Interviewer: How does a small protein grip a surface where greasy side chains sit among charges and exposed loop backbone? That is the problem at this site on a bacterial DUF7508 domain-containing protein.

The target sequence is: MAVRLEKSWIDLNISNVAKVAGHLGVYELANKNGEIVYIGVADATSNFGLREKLERELQHPRFGACRFRVEINMAYRTRHTELLQVYLYDQNKLPVGNEDTNPKTLGRLRPGGSIGQS

The starting 91-residue minibinder is: GSTYEIFLAGEEGVEYDKEEVIKDFREYARKMFKKYPKARKLKEKLIGKSPEEIFKIAKERVAKFEGLSDEEREDIVNAFRALADLKVLEQ

Predicted complex (target, then binder):
């Protein structure tokens, strides 16, 4: 897996969200300019995983979110931290929807049986 | 009842590499069952059961595991979810 999530963007609408797998993992939301506005997690509190999370995002789009992409990943806590770290490294700030995350807690990658990008 | 639902991403509009997902689920499950002996013992009792039974029974039993944090219980339930998903993905 690449450290950066580089999958194609998918339009955030009812039809596309209905096709998302009910597995756990991470997702990213982007605005019309292709800017990431939020990096989120579908964790074990969700019975229908990523699809359930994206249905909620579709009902209440934040910060101009109009596109999404997903990664099915059972180590989602580690992966979510990794994606935030990479964004912070690339952009010198967190996504607008993640501004409450303490950057200091992102200083470590979790090896969790996988190794981050390099 | 609660039903176990399995949806394949990537058939229309959503990309995913099925073989890579299977590999990641196997590695995750193996790691968790090595780390948690009670979970490994429970896994042995579930051999031969359907994906739905595995996930349902695991959720009920792991909730009663003592001496673990909520995150640790979540990780163990996720190992059983991965195991159940693998039975469907590998068919």
């Amino acid at each position: 897996m690449a450290v950066r999530l580089e999958k194609s963007w998918i339009d955030l609408n009812i039809s596309n969200v209905a096709k998302v797998a009910g597995h756990l993992g991470v997702y990213e939301l982007a605005n019309k300019n292709g800017e990431i506005v939020y990096i989120g997690v579908a964790d074990a509190t969700s019975n229908f995983g990523l699809r359930e999370k994206l249905e909620r995002e579709l009902q209440h789009p934040r910060f101009g979110a109009c596109r999404f992409r997903v990664e099915i990943n059972m180590a989602y806590r580690t992966r979510h931290t990794e994606l935030l770290q990479v964004y912070l490294y690339d952009q010198n700030k967190l996504p607008v929807g993640n501004e409450d995350t303490n950057p200091k807690t992102l200083g470590r990658l979790r090896p969790g049986g996988s190794i981050g990008q390099s | 009842g609660s039903t176990y639902e399995i949806f394949l991403a990537g058939e229309e509009g959503v990309e995913y590499d099925k073989e890579e997902v299977i590999k990641d689920f196997r590695e995750y499950a193996r790691k968790m069952f090595k780390k948690y002996p009670k979970a490994r013992k429970l896994k042995e009792k579930l051999i031969g059961k359907s994906p739905e039974e595995i996930f349902k029974i695991a959720k009920e039993r792991v909730a009663k595991f003592e001496g673990l944090s909520d995150e640790e219980r979540e990780d163990i339930v996720n190992a059983f979810r991965a195991l159940a998903d693998l039975k469907v993905l590998e068919q």

Designer: Every structure and binding outcome here is predicted, not measured. At the start, the binder's F25 and Y28 in helix 2, and N78, R81 and A82 in helix 5, surround target M74. Binder E74 and D75 form salt bridges with target R77, while a binder loop lays V14 against target I10, K19 and V20. Each round alters the incumbent, the best design so far.

Interviewer: With Y28R and A82K, is the binder predicted to become less sticky?

Designer: Yes, less sticky in the prediction. Both original residues touch target M74, and the variant cannot be placed with confidence. Positive charges probably suit that nonpolar patch poorly, though neither substitution can be blamed alone.

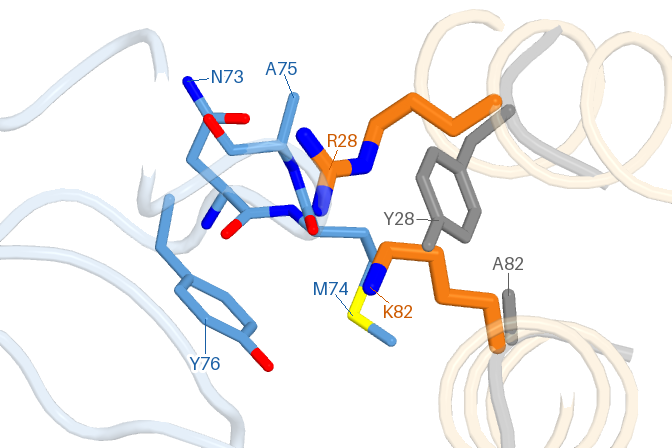
Y28R and A82K overlaid on the earlier pose, with old side chains gray, new ones orange, and target N73, M74, A75 and Y76 blue. Each close-up shows one of several predicted models, with close polar atoms joined by dashes; a bond that most other predictions lack is treated as absent in the text.

Interviewer: Is modelled binding lower or higher after L8I and Y28N?

Designer: Lower, with no reliable pose computed. Binder L8, in helix 1, has no stable contact, so suspicion falls on the small, polar asparagine replacing a ring against target M74 and A75. This round cannot separate the two.

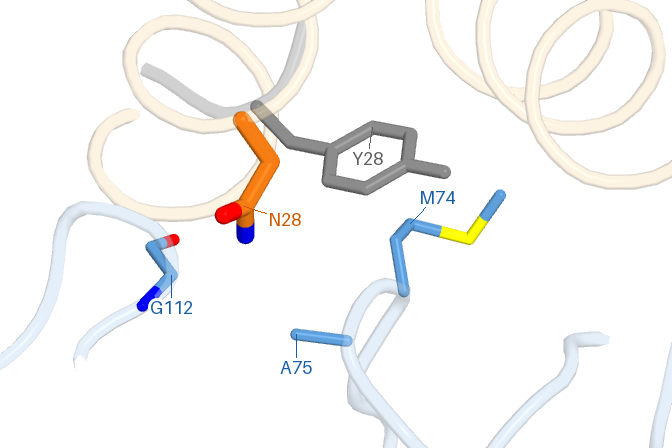
Y28N overlaid on the earlier pose, with target M74, A75 and G112.

Interviewer: Does Y28K alone represent an improvement?

Designer: No, a predicted regression, and the binder's placement becomes uncertain. A flexible, charged lysine apparently cannot stand in for tyrosine's flat face on target M74 and A75.

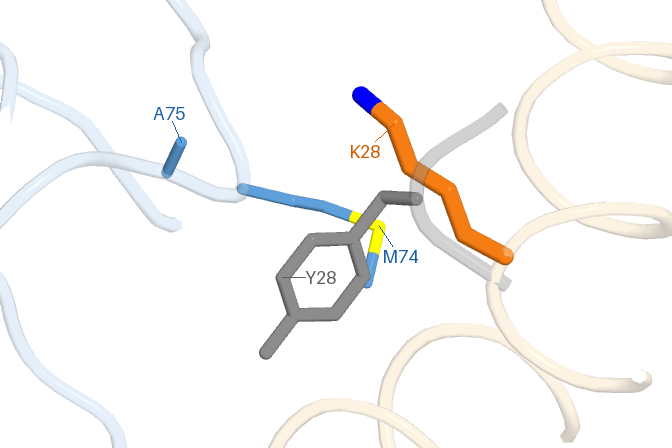
Y28K beside target M74 and A75.

Interviewer: What is the expected effect of E20N with E74R?

Designer: They are expected to diminish binding. Binder E20, in helix 2, only grazes target M1, but E74 touches target A44, hydrogen-bonds to Y76 and pairs with R77. No dependable pose emerges. Charge reversal beside that arginine is a plausible cause, though it is not isolated.

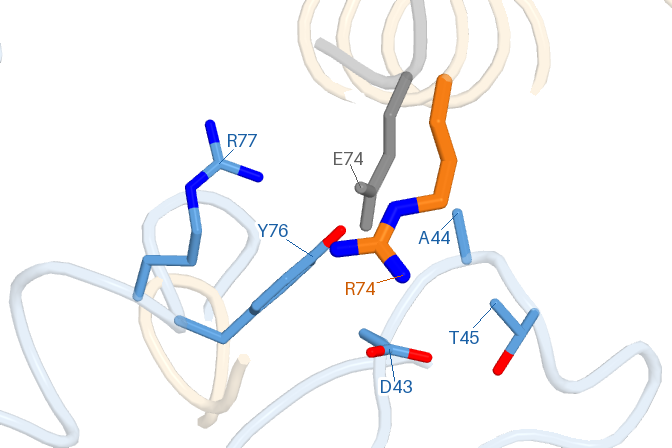
E74R overlaid on the earlier pose, with target D43, A44, T45, Y76 and R77.

Interviewer: Do E5V and V14W make the modelled binder less sticky?

Designer: No, about equally sticky by prediction. The loop tryptophan keeps valine's partners and adds target F68, while position 5 in helix 1 loses target F48. The changes may cancel, or both may matter little. The starting design remains the incumbent.

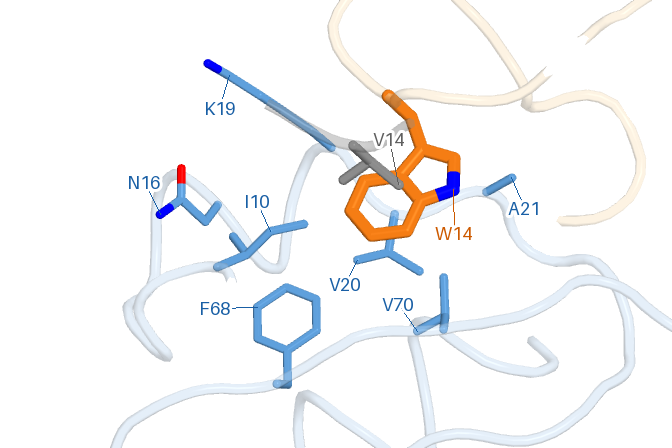
V14W among target I10, N16, K19, V20, A21, F68 and V70.

Interviewer: Is predicted binding lower or higher after F25I?

Designer: Lower, the prediction says. The phenylalanine lies across target I72 and M74, and with isoleucine no convincing complex appears. Both are hydrophobic, so shape probably matters here.

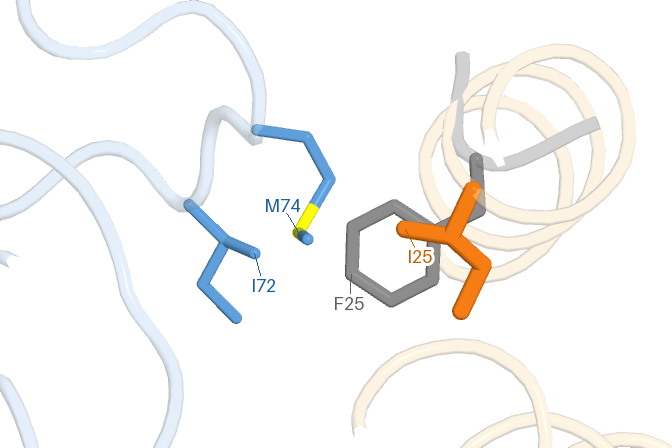
F25I beside target I72 and M74.

Interviewer: Is D24H an improvement?

Designer: Yes, a large predicted improvement, and it becomes the incumbent. The aspartate in helix 2 has no lasting contact, whereas histidine rests against target N73 and hydrogen-bonds to the backbone of M74. It likely adds a directional anchor beside the hydrophobic patch, and shedding a charge there may also help.

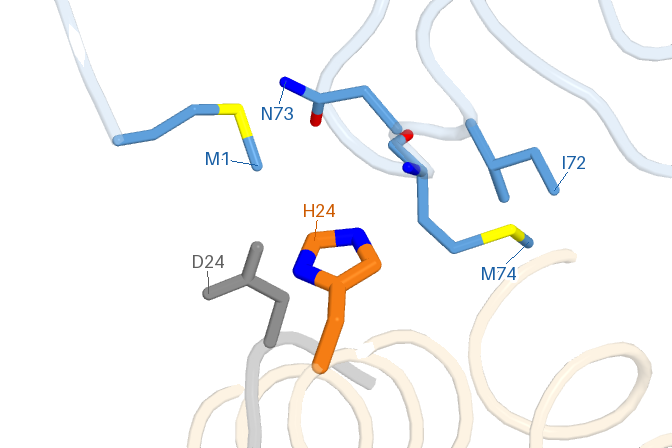
D24H with target M1, I72, N73 and M74.

Interviewer: What should we expect from Y28S?

Designer: It is expected to diminish binding sharply. The tyrosine covers target M74, and the serine variant has no trustworthy pose. Serine offers a hydroxyl without the ring's reach or surface, a loss that binder H24 apparently cannot offset.

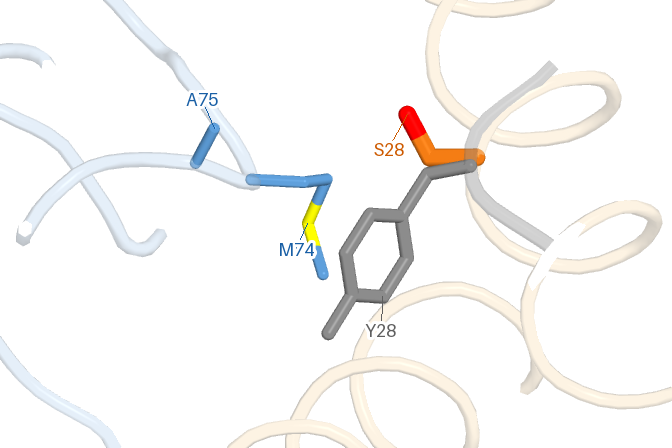
Y28S beside target M74 and A75.

Interviewer: With T3F and E15G, does predicted stickiness fall?

Designer: No, the modelled binder becomes stickier, and both are carried forward. Position 3, in helix 1, makes no consistent contact before or after. In the loop, G15 gains a backbone hydrogen bond to target K7 that glutamate lacks, and binder V14 now bonds backbone to backbone with target K19. Glycine's flexibility may let the loop settle, but the credit belongs to the pair.

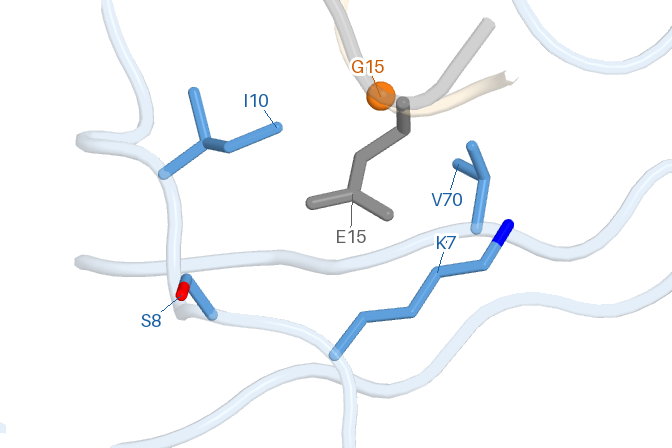
E15G with target K7, S8, I10 and V70.

Interviewer: Is computed binding lower or higher after A9Q?

Designer: Neither; it is predicted to be essentially the same. The loop alanine skims target A21, G22 and R51, while glutamine bonds to R51 through its backbone. Binder E11 engages target K19 and V14 reaches target F68, but the previous round's hydrogen bonds disappear, as does binder Y16's contact with target I72. It looks like an even trade, and the incumbent stays.

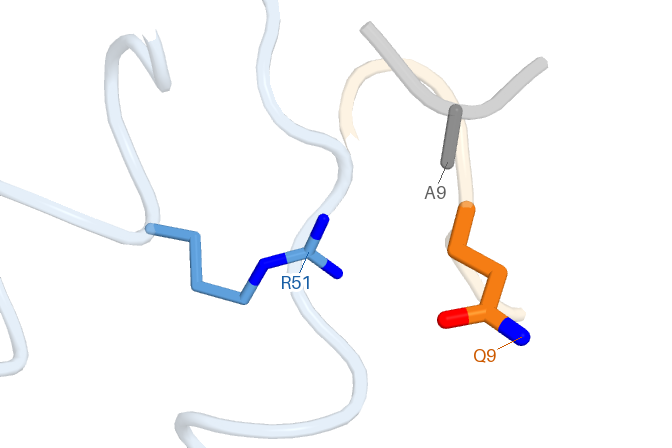
A9Q beside target R51.

Interviewer: Does Y28M improve matters?

Designer: No, it is a large predicted regression. Methionine still touches target M74 but loses A75, and target K19's backbone bond passes from binder V14 to E11. That switch also occurs harmlessly with A9Q, so the missing tyrosine is the likelier cause. Hydrophobicity alone seems insufficient.

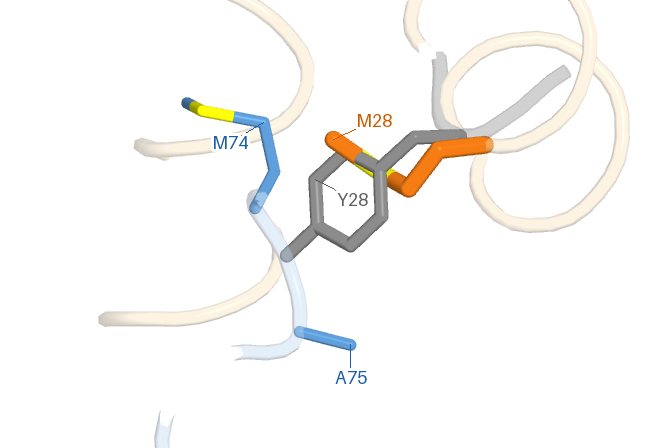
Y28M beside target M74 and A75.

Interviewer: What is the expected effect of F25H?

Designer: Essentially none is expected, so F25 stays. Histidine keeps target M74 but gives up H23 and I72, and the binder loop's hydrogen bonds rearrange. Set beside the isoleucine result, this suggests that a flat ring matters more than greasiness at position 25.

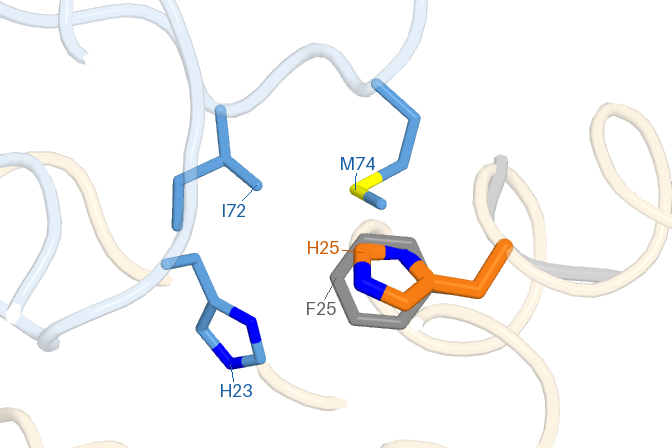
F25H with target H23, I72 and M74.

Interviewer: Is the binder predicted to be less sticky with Y28D?

Designer: Yes, far less, and the prediction settles on no clear arrangement. Aspartate removes the ring from target M74 and A75 and brings a charge that is probably costly to strip of water there.

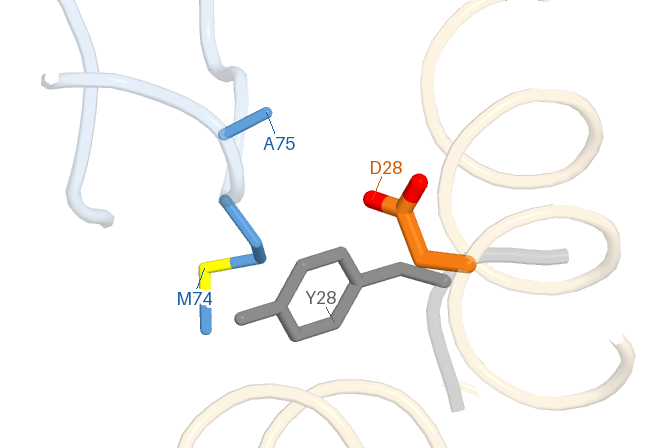
Y28D beside target M74 and A75.

Interviewer: Does L8E move modelled binding lower or higher?

Designer: Neither; the computed outcome is about the same, and L8 stays. Leucine only brushes target G22 and H23, and glutamate holds no contact. Nearby, binder I6 gains target A21, G22 and R51, while binder F7 leaves target N47. Position 8 appears peripheral.

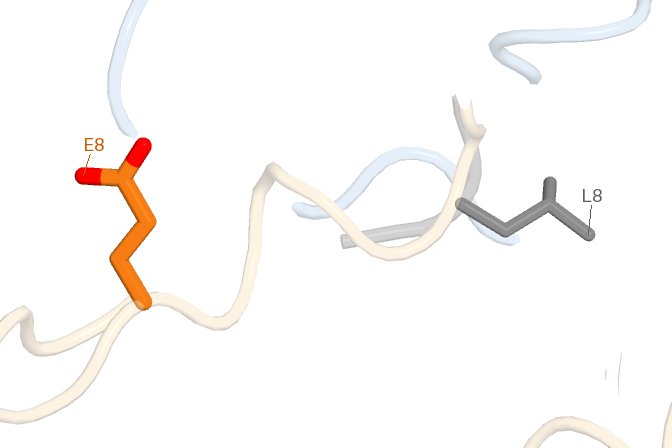
L8E with the old binder overlaid on the new pose and no target residue near enough to draw.

Interviewer: Do E71R and L89Q represent an improvement?

Designer: No, predicted binding is neither better nor worse, so neither is kept. In helix 5, position 71 still touches target R77, but its salt bridge becomes a meeting of like charges. Position 89 loses a faint contact with target H23. Perhaps binder E74 and D75 satisfy the target's arginine well enough.

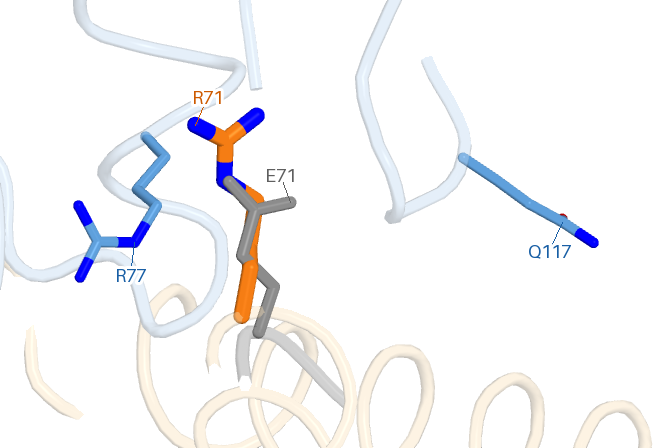
E71R with target R77 and Q117.

Interviewer: Briefly, what is expected of R81Q?

Designer: No real effect on binding is expected, and R81 stays. Glutamine keeps target M74 but loses L24, and the binder shifts. Its H24 gains a hydrogen bond to target N73, while its D85 stops packing against target H23. These changes may roughly balance.

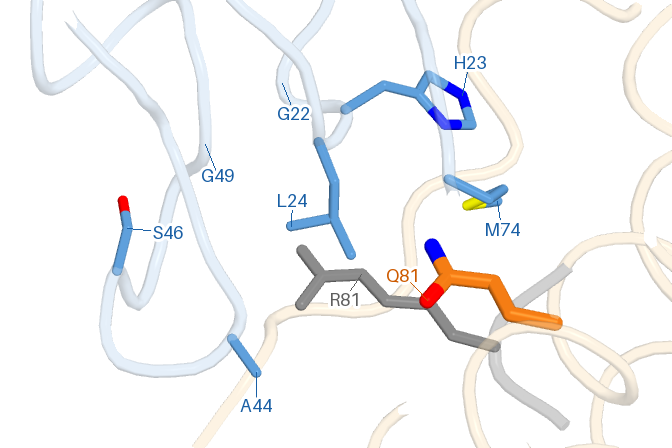
R81Q among target G22, H23, L24, A44, S46, G49 and M74.

Interviewer: Does G13L leave the modelled binder less sticky?

Designer: No, it is predicted to be stickier and becomes the incumbent. The loop glycine hardly reaches target K19, whereas leucine lies against it, plausibly using lysine's hydrocarbon stem. Binder Y16 also gains packing and a hydrogen bond with target H23. These gains seem to outweigh the lost contacts of binder F7 with target N47 and binder G15 with target K7.

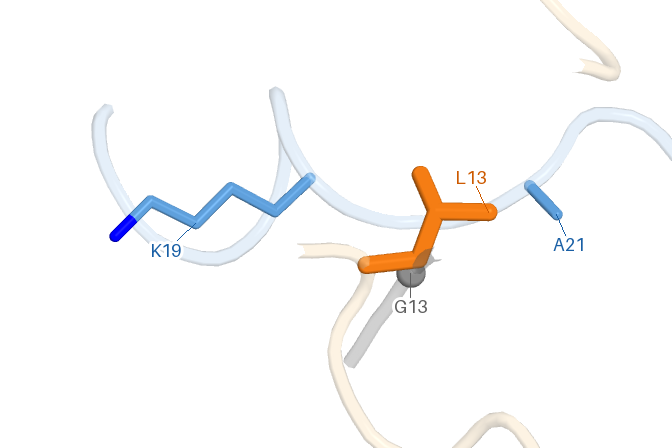
G13L beside target K19 and A21.

Interviewer: Is predicted binding lower or higher after N78F?

Designer: Much lower in the prediction. The helix 5 asparagine hydrogen-bonds to target Y76 and the backbone of M74. Phenylalanine touches both and adds L24 and A44, but its ring cannot make those bonds. The binder moves, with helix 1 gaining contacts while loop residues L13 and Y16 lose some. Extra nonpolar bulk seems a poor exchange for well-placed polar bonds.

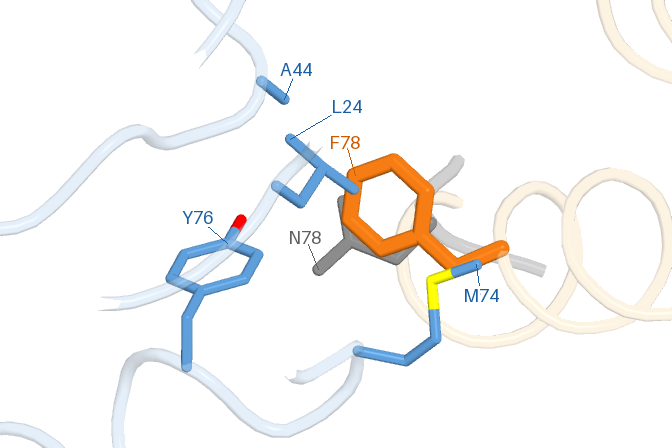
N78F with target L24, A44, M74 and Y76.

Interviewer: Which design is best overall?

Designer: The one carrying T3F, G13L, E15G and D24H, which is predicted to bind far better than the start, with a confidently modelled interface.

Its sequence is: GSFYEIFLAGEELVGYDKEEVIKHFREYARKMFKKYPKARKLKEKLIGKSPEEIFKIAKERVAKFEGLSDEEREDIVNAFRALADLKVLEQ

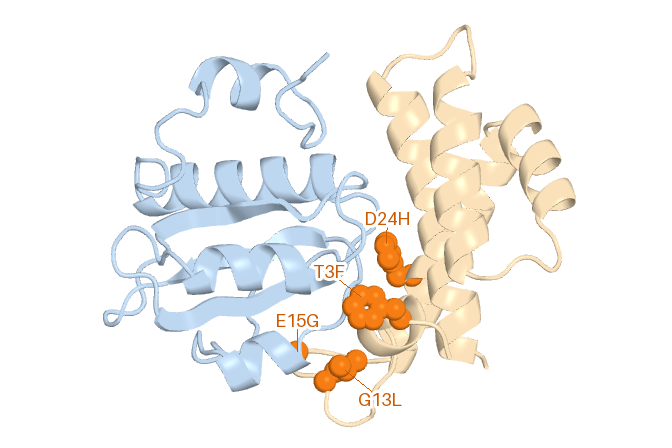
The whole final complex, with the target pale blue, the binder pale orange, and side chains that differ from the start as orange spheres.

Interviewer: What does this target want from a binder?

Designer: The predictions favor rings around target M74, backed by hydrogen bonds to its backbone. Binder position 28 prefers tyrosine to every replacement tried, while position 25 accepts phenylalanine or histidine. Binder H24 and N78 supply those hydrogen bonds. At target K19, the predictions favor leucine at binder position 13 and backbone pairing through V14, which appears when G15 and F3 arrive together.

Near target R77, they support keeping binder E74 acidic, although that evidence comes from a paired substitution. Binder positions 8, 9, 71, 81 and 89 look more forgiving. What the predictions disfavor is a small, charged or flexible side chain at 28, isoleucine at 25, and a bulky hydrophobe in place of the amide at 78.